The target is a Calx-beta domain-containing protein from Pedobacter.

Target sequence: MLVAVVMFTSCGKDKDGPDQSSSYPKEVSIEYRVTTTSGLAKINVSYTNETGGHTVLSDSTIPFTKKFKRTVNMGDGANIGVTSYTAGTVKVEILVDDKVVKSEVFSGNEIISGSVTFPFI

Starting minibinder sequence: DFEEVEKFIEELLKKIKNKKLRRYFKRFARRGARSFLEAAEKVKDNPKKLAFILPNLKGFLLNVEAMANQ

Predicted complex (target, then binder):
């Protein structure tokens, strides 16, 4: 009965996100998305950029998206942080090779603050 | 101060029993923290950008802690 589900999950390795225990360095596509269900228009964003450093943007428009390719080594990471001084709710996602690998919702009555991180290990 | 952040990272990762996994998370955490501090230095003359970098660094470290406690 549930054996087929187990075999399905073991055969679904292409649905688990990027190559995790495979060789590094490897090229991946990284995408960050910020959306809102509360009608929030602007948000401050900080994300890991193409060089492994951070890009800091004030008052970015929601929805926010940024997509790029990067060659990653073991121990590299992708991070996106958001801050708003206006109440609301936002969803922040990281996609690797066009698959959502991290997704979080942040809410606040006065301040929204949070970050989402995906390690390449 | 990076040295204080490094110390915090070491304390977070003591919980990981697997030596190989702990090394990978340590490298990840150190790279991420250094990147945030470098970004803070670049924007230190912009109080608005600086004011949200530090909470994002805290959020990053909390995410590392959460991953280490799984």
């Amino acid at each position: 009965m549930l054996v087929a589900v187990v075999m399905f999950t073991s055969c679904g390795k292409d649905k688990d996100g990027p190559d995790q225990s495979s060789s590094y360095p490897k090229e991946v596509s990284i995408e960050y998305r910020v959306t809102t269900t509360s009608g929030l228009a602007k948000i401050n964003v900080s994300y890991t950029n193409e060089t492994g450093g951070h890009t800091v943007l004030s008052d970015s428009t929601i929805p926010f998206t940024k997509k790029f390719k990067r060659t990653v080594n073991m121990g590299d990471g992708a991070n996106i942080g958001v801050t708003s001084y206006t109440a609301g709710t936002v969803k922040v996602e990281i996609l690797v090779d066009d698959k959502v690998v991290k997704s979080e919702v942040f809410s606040g009555n006065e301040i929204i603050s949070g970050s989402v991180t995906f390690p390449f290990i | 101060d990076f040295e204080e952040v490094e110390k915090f990272i070491e304390e977070l990762l003591k919980k990981i029993k697997n030596k190989k996994l702990r090394r990978y998370f340590k490298r990840f955490a150190r790279r991420g923290a250094r990147s945030f501090l470098e970004a803070a230095e670049k924007v230190k003359d912009n109080p608005k950008k600086l004011a949200f970098i530090l909470p994002n660094l805290k959020g990053f470290l909390l995410n590392v802690e959460a991953m280490a406690n799984q």

Every structure and every effect on binding described here is a computational prediction, not a measurement.

Problem: Is complex formation with the target favoured or disfavoured by the binder mutation K48W?

Solution: Disfavoured, the prediction says, so the starting design remains the parent sequence. K48, in the binder's third helix, rests against target S58 and forms a salt bridge with target D59. Tryptophan is bulky and uncharged, so losing that pairing may be the cost, though the mutant cannot be placed reliably on the target.

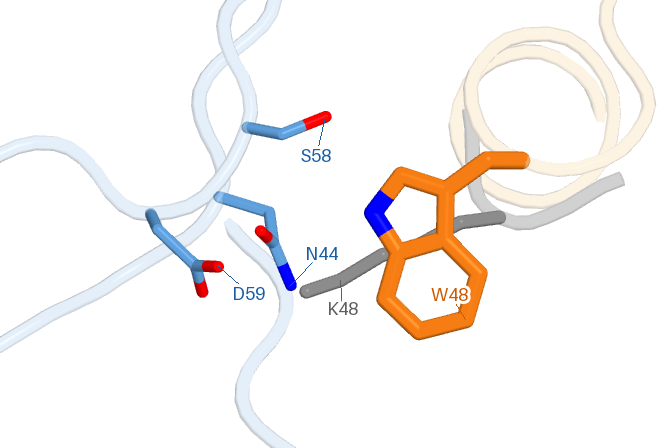
K48W near target N44, S58 and D59, with the old side chain in gray, the new one in orange and target residues in blue. In every panel, a dashed line is a polar contact in that particular model; the text counts only contacts that most of the models share.

Problem: Does binding survive R27F+F52L+N56Y intact?

Solution: No, it is predicted to weaken. In the parent sequence, R27 of the second helix meets target G75, while in the third helix F52 covers target N44, V45, V56 and T83, and N56 lies against target G81. Tyrosine may be too large for that close approach, but the mutant's placement is uncertain and no one mutation can be blamed.

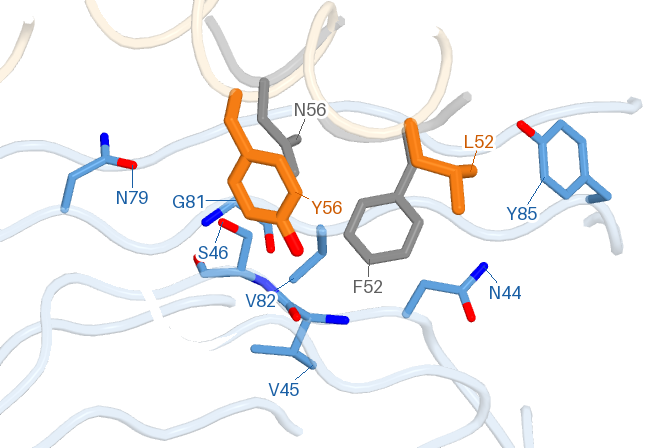
F52L+N56Y laid onto the parent's pose, near target N44, S46, N79, G81 and Y85.

Problem: If K48R+A51V+I53Y+N56L were adopted, would it be worth keeping for binding purposes?

Solution: No, predicted binding declines. All these positions are in the third helix, where K48 pairs with target D59, A51 grazes target Y85, I53 touches target V56 and N56 meets target G81. Arginine preserves the charge, but the other changes add greasy bulk that may crowd the target's strands. With no dependable model of the complex, that is only an inference.

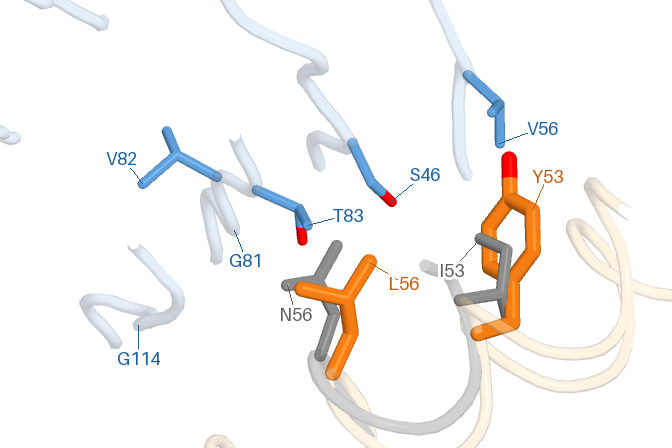
I53Y+N56L laid onto the parent's pose, near target S46, V56, G81 and T83.

Problem: Is complex formation favoured or disfavoured by F25L+S35N+A39E?

Solution: Strongly favoured in the prediction, and this mutant becomes the parent sequence. Along the second helix, L25 keeps phenylalanine's contact with target I121, and E39 keeps alanine's with target H54. N35 retains serine's hydrogen bond to the backbone of target G52 but drops the one to H54. Elsewhere, binder N56 gains a hydrogen bond to the backbone of target S46, and binder R27 and R31 settle against target M74 and D76, respectively. The whole binder may sit better, though this mutant alone cannot divide the credit.

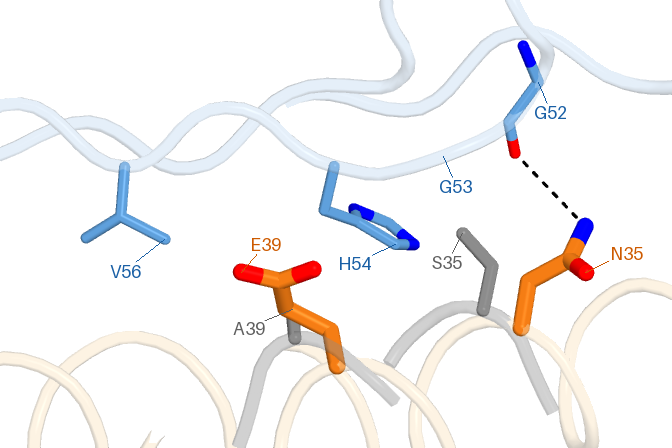
S35N+A39E beside target G52, G53, H54 and V56.

Problem: Does binding survive N35S intact?

Solution: No, it is expected to weaken sharply, so N35 stays. The restored serine bonds to target H54 instead of the backbone of target G52, and binder N56 loses its bond to the backbone of target S46. This reversal shows that asparagine matters alongside L25 and E39, perhaps because its longer reach holds the helix at a better spacing.

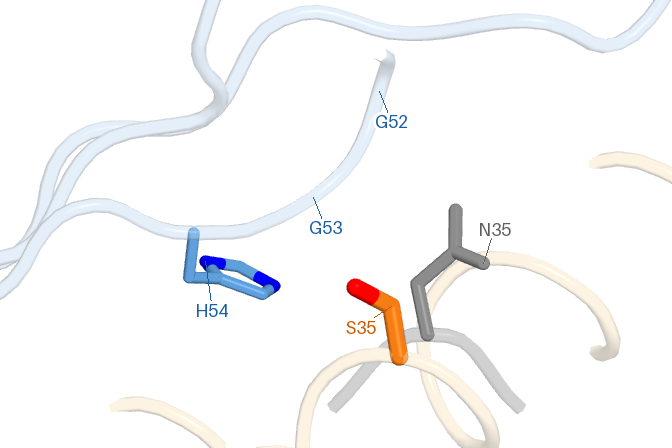
N35S beside target G52, G53 and H54.

Problem: Would M67N be worth keeping for binding purposes?

Solution: No, computed binding falls steeply and the binder's position becomes uncertain. M67, near the end of the third helix, lies against target P119. Methionine's flexible, nonpolar chain suits a proline ring, and the shorter, polar asparagine probably cannot supply the same hydrophobic cover.

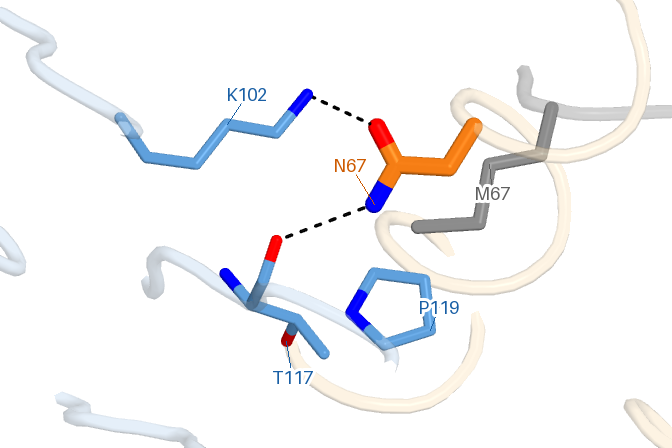
M67N near target K102, T117 and P119.

Problem: Is complex formation favoured or disfavoured by F52Q?

Solution: Favoured, according to the prediction, and Q52 joins the parent sequence. The phenylalanine spreads over target N44, V56, S58, T83 and Y85. Glutamine covers less, but stays against N44 and V56 and adds a hydrogen bond to S58. This patch is partly polar, so an amide plausibly offsets the lost ring in this setting.

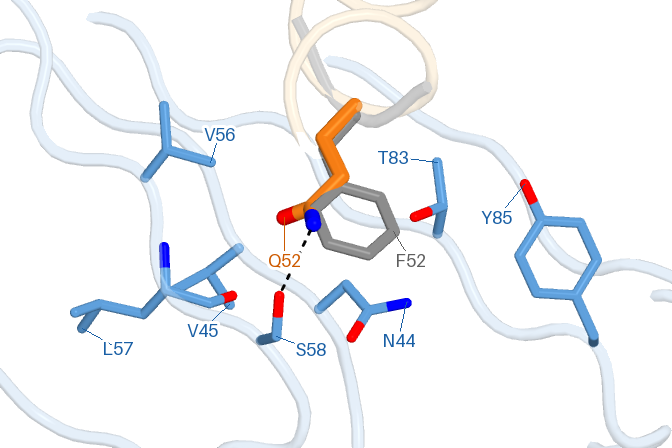
F52Q among target N44, V56, S58, T83 and Y85.

Problem: Does binding survive N56Q intact?

Solution: Yes, it is predicted to stay about the same, and the parent sequence keeps N56. Asparagine hydrogen-bonds to target S46, N79 and S115. The longer glutamine still bonds to S46, loses N79, and reaches target T83 and the backbones of target N44 and G81. Contacts along the binder's second helix also come and go. The site seems rich enough in polar partners to accommodate either amide.

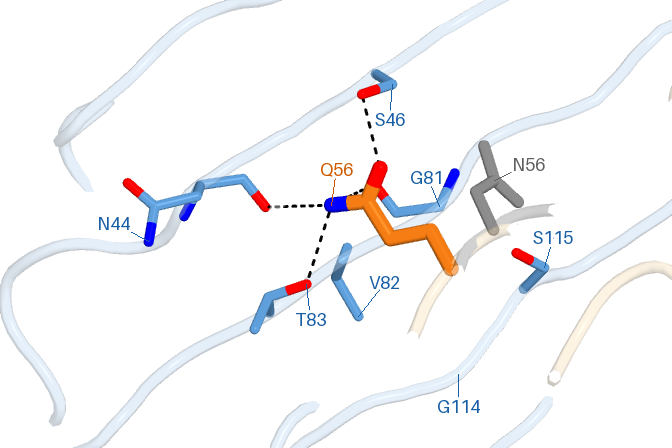
N56Q among target N44, S46, G81, T83 and S115.

Problem: If K48F+I53T+F60A were adopted, would it be worth keeping?

Solution: No, modelled binding declines greatly, and no trustworthy complex emerges. By now binder K48 only brushes target S58 and D59, whereas I53 rests on target H54 and V56, and F60 on target T117. Shrinking the latter pair probably strips nonpolar surface from the third helix, although their effects cannot be separated from that of K48F.

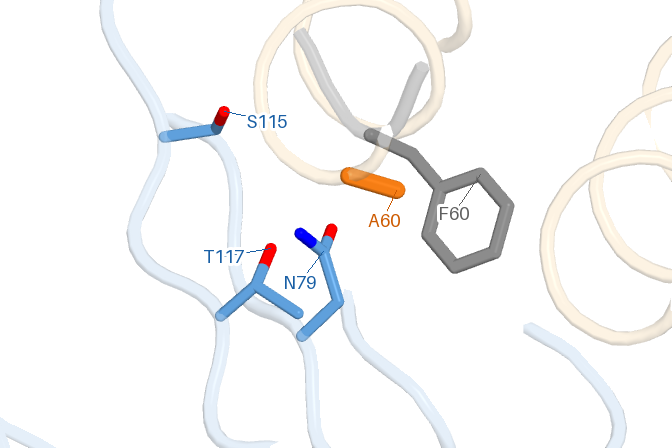
F60A near target N79, S115 and T117.

Problem: Is complex formation favoured or disfavoured by Y24T+L25A+Q52S+F60Y?

Solution: Strongly disfavoured in the prediction. T24 still meets target M74 and I121, and Y60 keeps target T117 while adding N79. However, A25 loses leucine's hold on target I121, and S52 gives up the bond to target S58 and only skims the surface. The binder shifts, and its F36 leaves target H54 and N79. The shorter side chains may collectively undermine its seating.

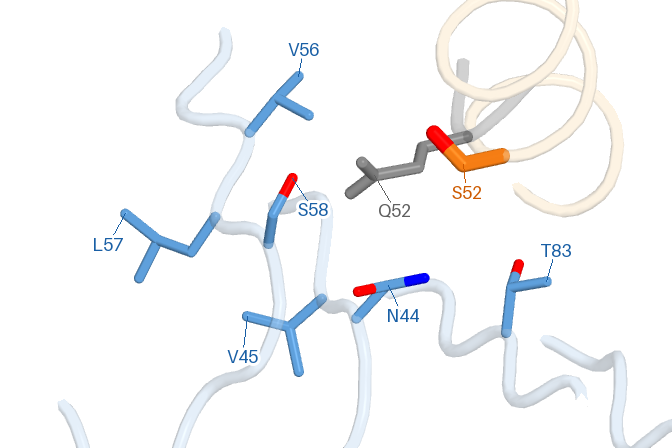
Q52S near target N44, V56, S58 and T83.

Problem: Does binding survive F28L+N35M+I53E+G59A intact?

Solution: No, a large loss is predicted, with no reliable placement. Binder F28 spans target G75 to G77 and T117 to P119, a broad patch that leucine may fill poorly. M35 lacks the amide that bonds to target G52, E53 puts a charge beside target V56, and A59 adds bulk where glycine skirts target S115. Any of these could contribute.

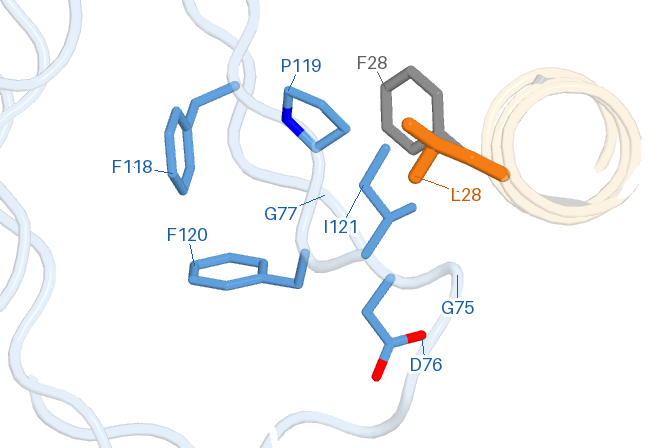
F28L laid onto the parent's pose, near target G75, D76, G77, F118 and P119.

Problem: Would K20M+F28L+R31P+F60I be worth keeping for binding purposes?

Solution: No, expected binding drops heavily and the complex is poorly defined. Binder K20 hardly reaches target K15, but R31 forms a salt bridge with target D76 and bonds to the backbone of target M74. Proline can do neither and tends to break helices, making it a likely culprit. The rings at binder positions 28 and 60, both against target T117, disappear too, so the cause is not isolated.

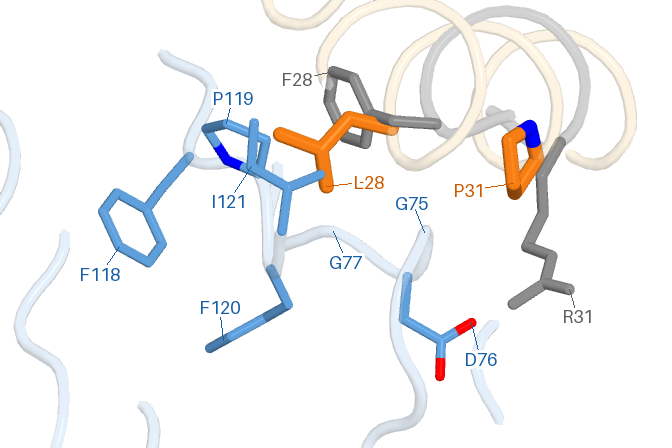
F28L+R31P laid onto the parent's pose, near target G75, D76, G77 and P119.

Problem: Is complex formation favoured or disfavoured by R31Q+F36G+E39F?

Solution: Strongly disfavoured, by prediction. Q31 lacks the charge that pairs with target D76, G36 removes the ring lying against target H54 and N79, and F39 replaces the glutamate beside H54 with a bulky ring. Glycine may also loosen the second helix. These are inferences from the parent sequence, since the mutant's position is unresolved.

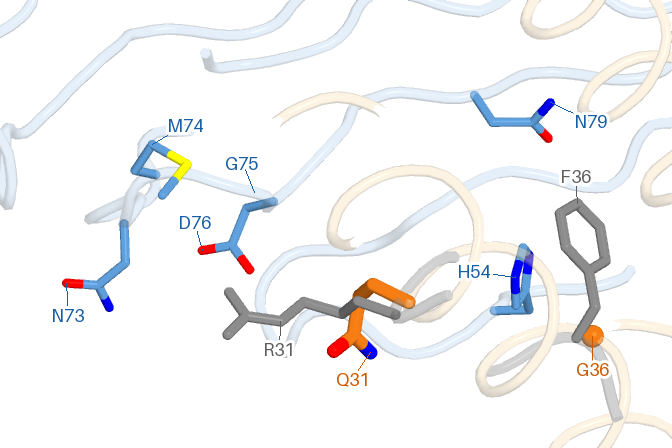
R31Q+F36G laid onto the parent's pose, near target H54, M74, D76 and N79.

Problem: Does binding survive R27Y intact?

Solution: Yes, computed binding is essentially unchanged, and the parent sequence keeps R27. Tyrosine lies against target M74 and G75 as arginine does, but loses the hydrogen bond to the M74 backbone. New bonds from binder R31 to target G75, and from binder N35 and E39 to target H54, may compensate. Positive charge appears dispensable at this position.

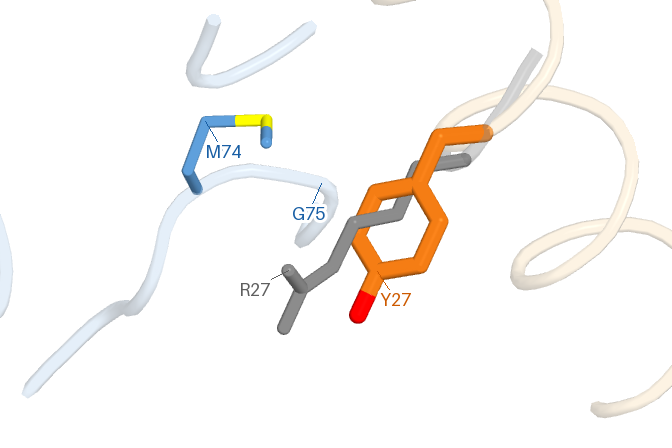
R27Y beside target M74 and G75.

Problem: If N63D were adopted, would it be worth keeping?

Solution: No, predicted binding declines sharply. N63, in the third helix, bonds to target T117 and the backbone of target S115. Aspartate still bonds to T117, now including its backbone, but loses S115, as does the side chain of binder N56. Asparagine can donate a hydrogen bond to a backbone carbonyl and charged aspartate cannot, which probably matters here, along with the cost of burying a charge.

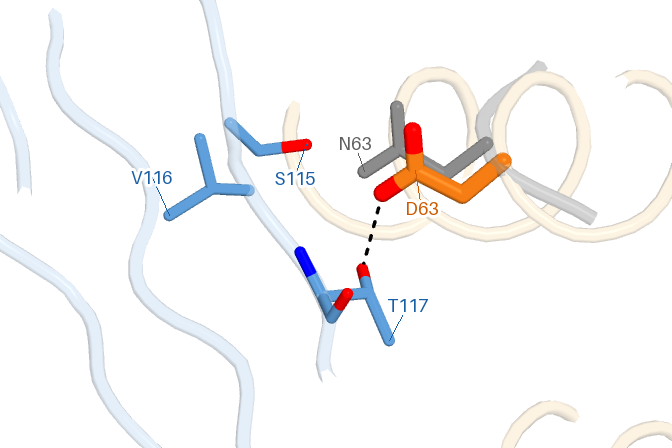
N63D beside target S115, V116 and T117.

Problem: Is complex formation favoured or disfavoured by R31K+E39A+Q52F+G59A?

Solution: The prediction strongly disfavours it and gives no dependable arrangement. K31 keeps the charge but may not reproduce arginine's hold on both target D76 and M74. A39 shortens the side chain beside target H54, F52 cannot hydrogen-bond to target S58, and A59 may crowd target S115. A39 and F52 both occur in the starting design, and the contacts do not single out a cause.

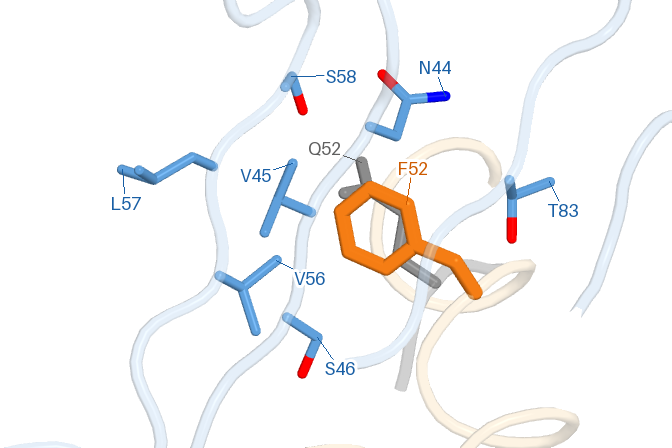
Q52F among target N44, V56, S58 and T83.

Problem: Does binding survive F28M+G32I+Q52F+P55L intact?

Solution: Yes, and it is predicted to improve, so these mutations are carried forward. M28 keeps much of phenylalanine's footprint and forms a backbone-to-backbone hydrogen bond with target G75. I32 reaches target H54, G77 and N79, where glycine makes no lasting contact. F52 trades the hydrogen bond to target S58 for wider coverage that includes T83, and L55 meets target Y85, whereas proline only brushes T83 and S113. Binder R27 loses its contacts with target M74 and G75. Replacing glycine and proline may both steady the helices and fill gaps, but the gain belongs to the set and does not show that F52 beats glutamine.

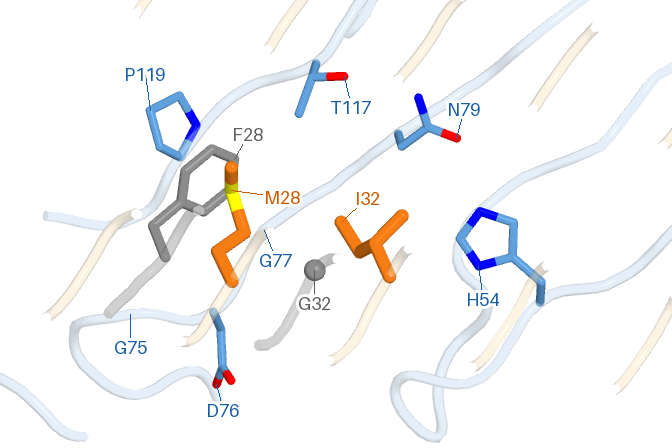
F28M+G32I near target H54, G75, G77, N79 and P119.

This last mutant is the best design overall, predicted to bind far better than the start and with a confidently modelled interface. It differs from the starting design by F25L+F28M+G32I+S35N+A39E+P55L.

Final sequence: DFEEVEKFIEELLKKIKNKKLRRYLKRMARRIARNFLEEAEKVKDNPKKLAFILLNLKGFLLNVEAMANQ

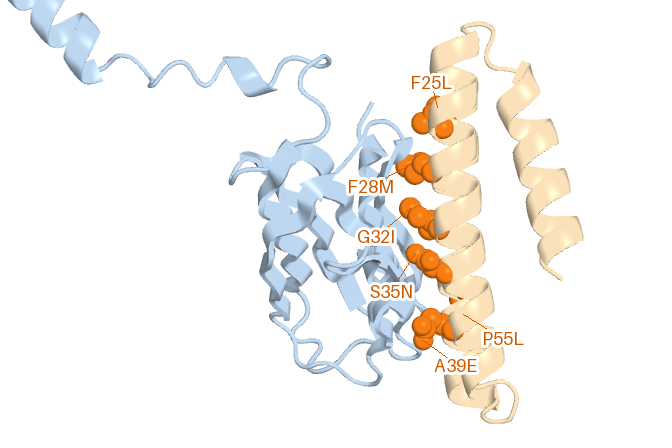
The final complex, with the target in pale blue, the binder in pale orange and side chains that differ from the start as orange spheres.

The predictions favour two helices laid across the target's strands, combining nonpolar cover with well-placed amides. The clearest evidence, from single mutations, supports binder N35 by the backbone of target G52, N63 along target S115 to T117, and M67 against target P119. Position 56 accepts either asparagine or glutamine near target S46 and G81. Position 52 can work as glutamine or phenylalanine depending on its neighbours, and position 27 tolerates arginine or tyrosine.

Evidence from combined mutations is less direct. It favours nonpolar binder side chains at 25 and 28 near target P119, at 32 and 36 near target H54 and N79, at 53 by target V56, at 55 by target Y85 and at 60 by target T117, with R31 paired to target D76.

The predictions argue against serine at binder position 35, tryptophan at 48, aspartate at 63 and asparagine at 67. More tentatively, they discourage bulky hydrophobic residues at 56, stripping the rings at 36 and 60 down to glycine or alanine, and placing proline within a binding helix.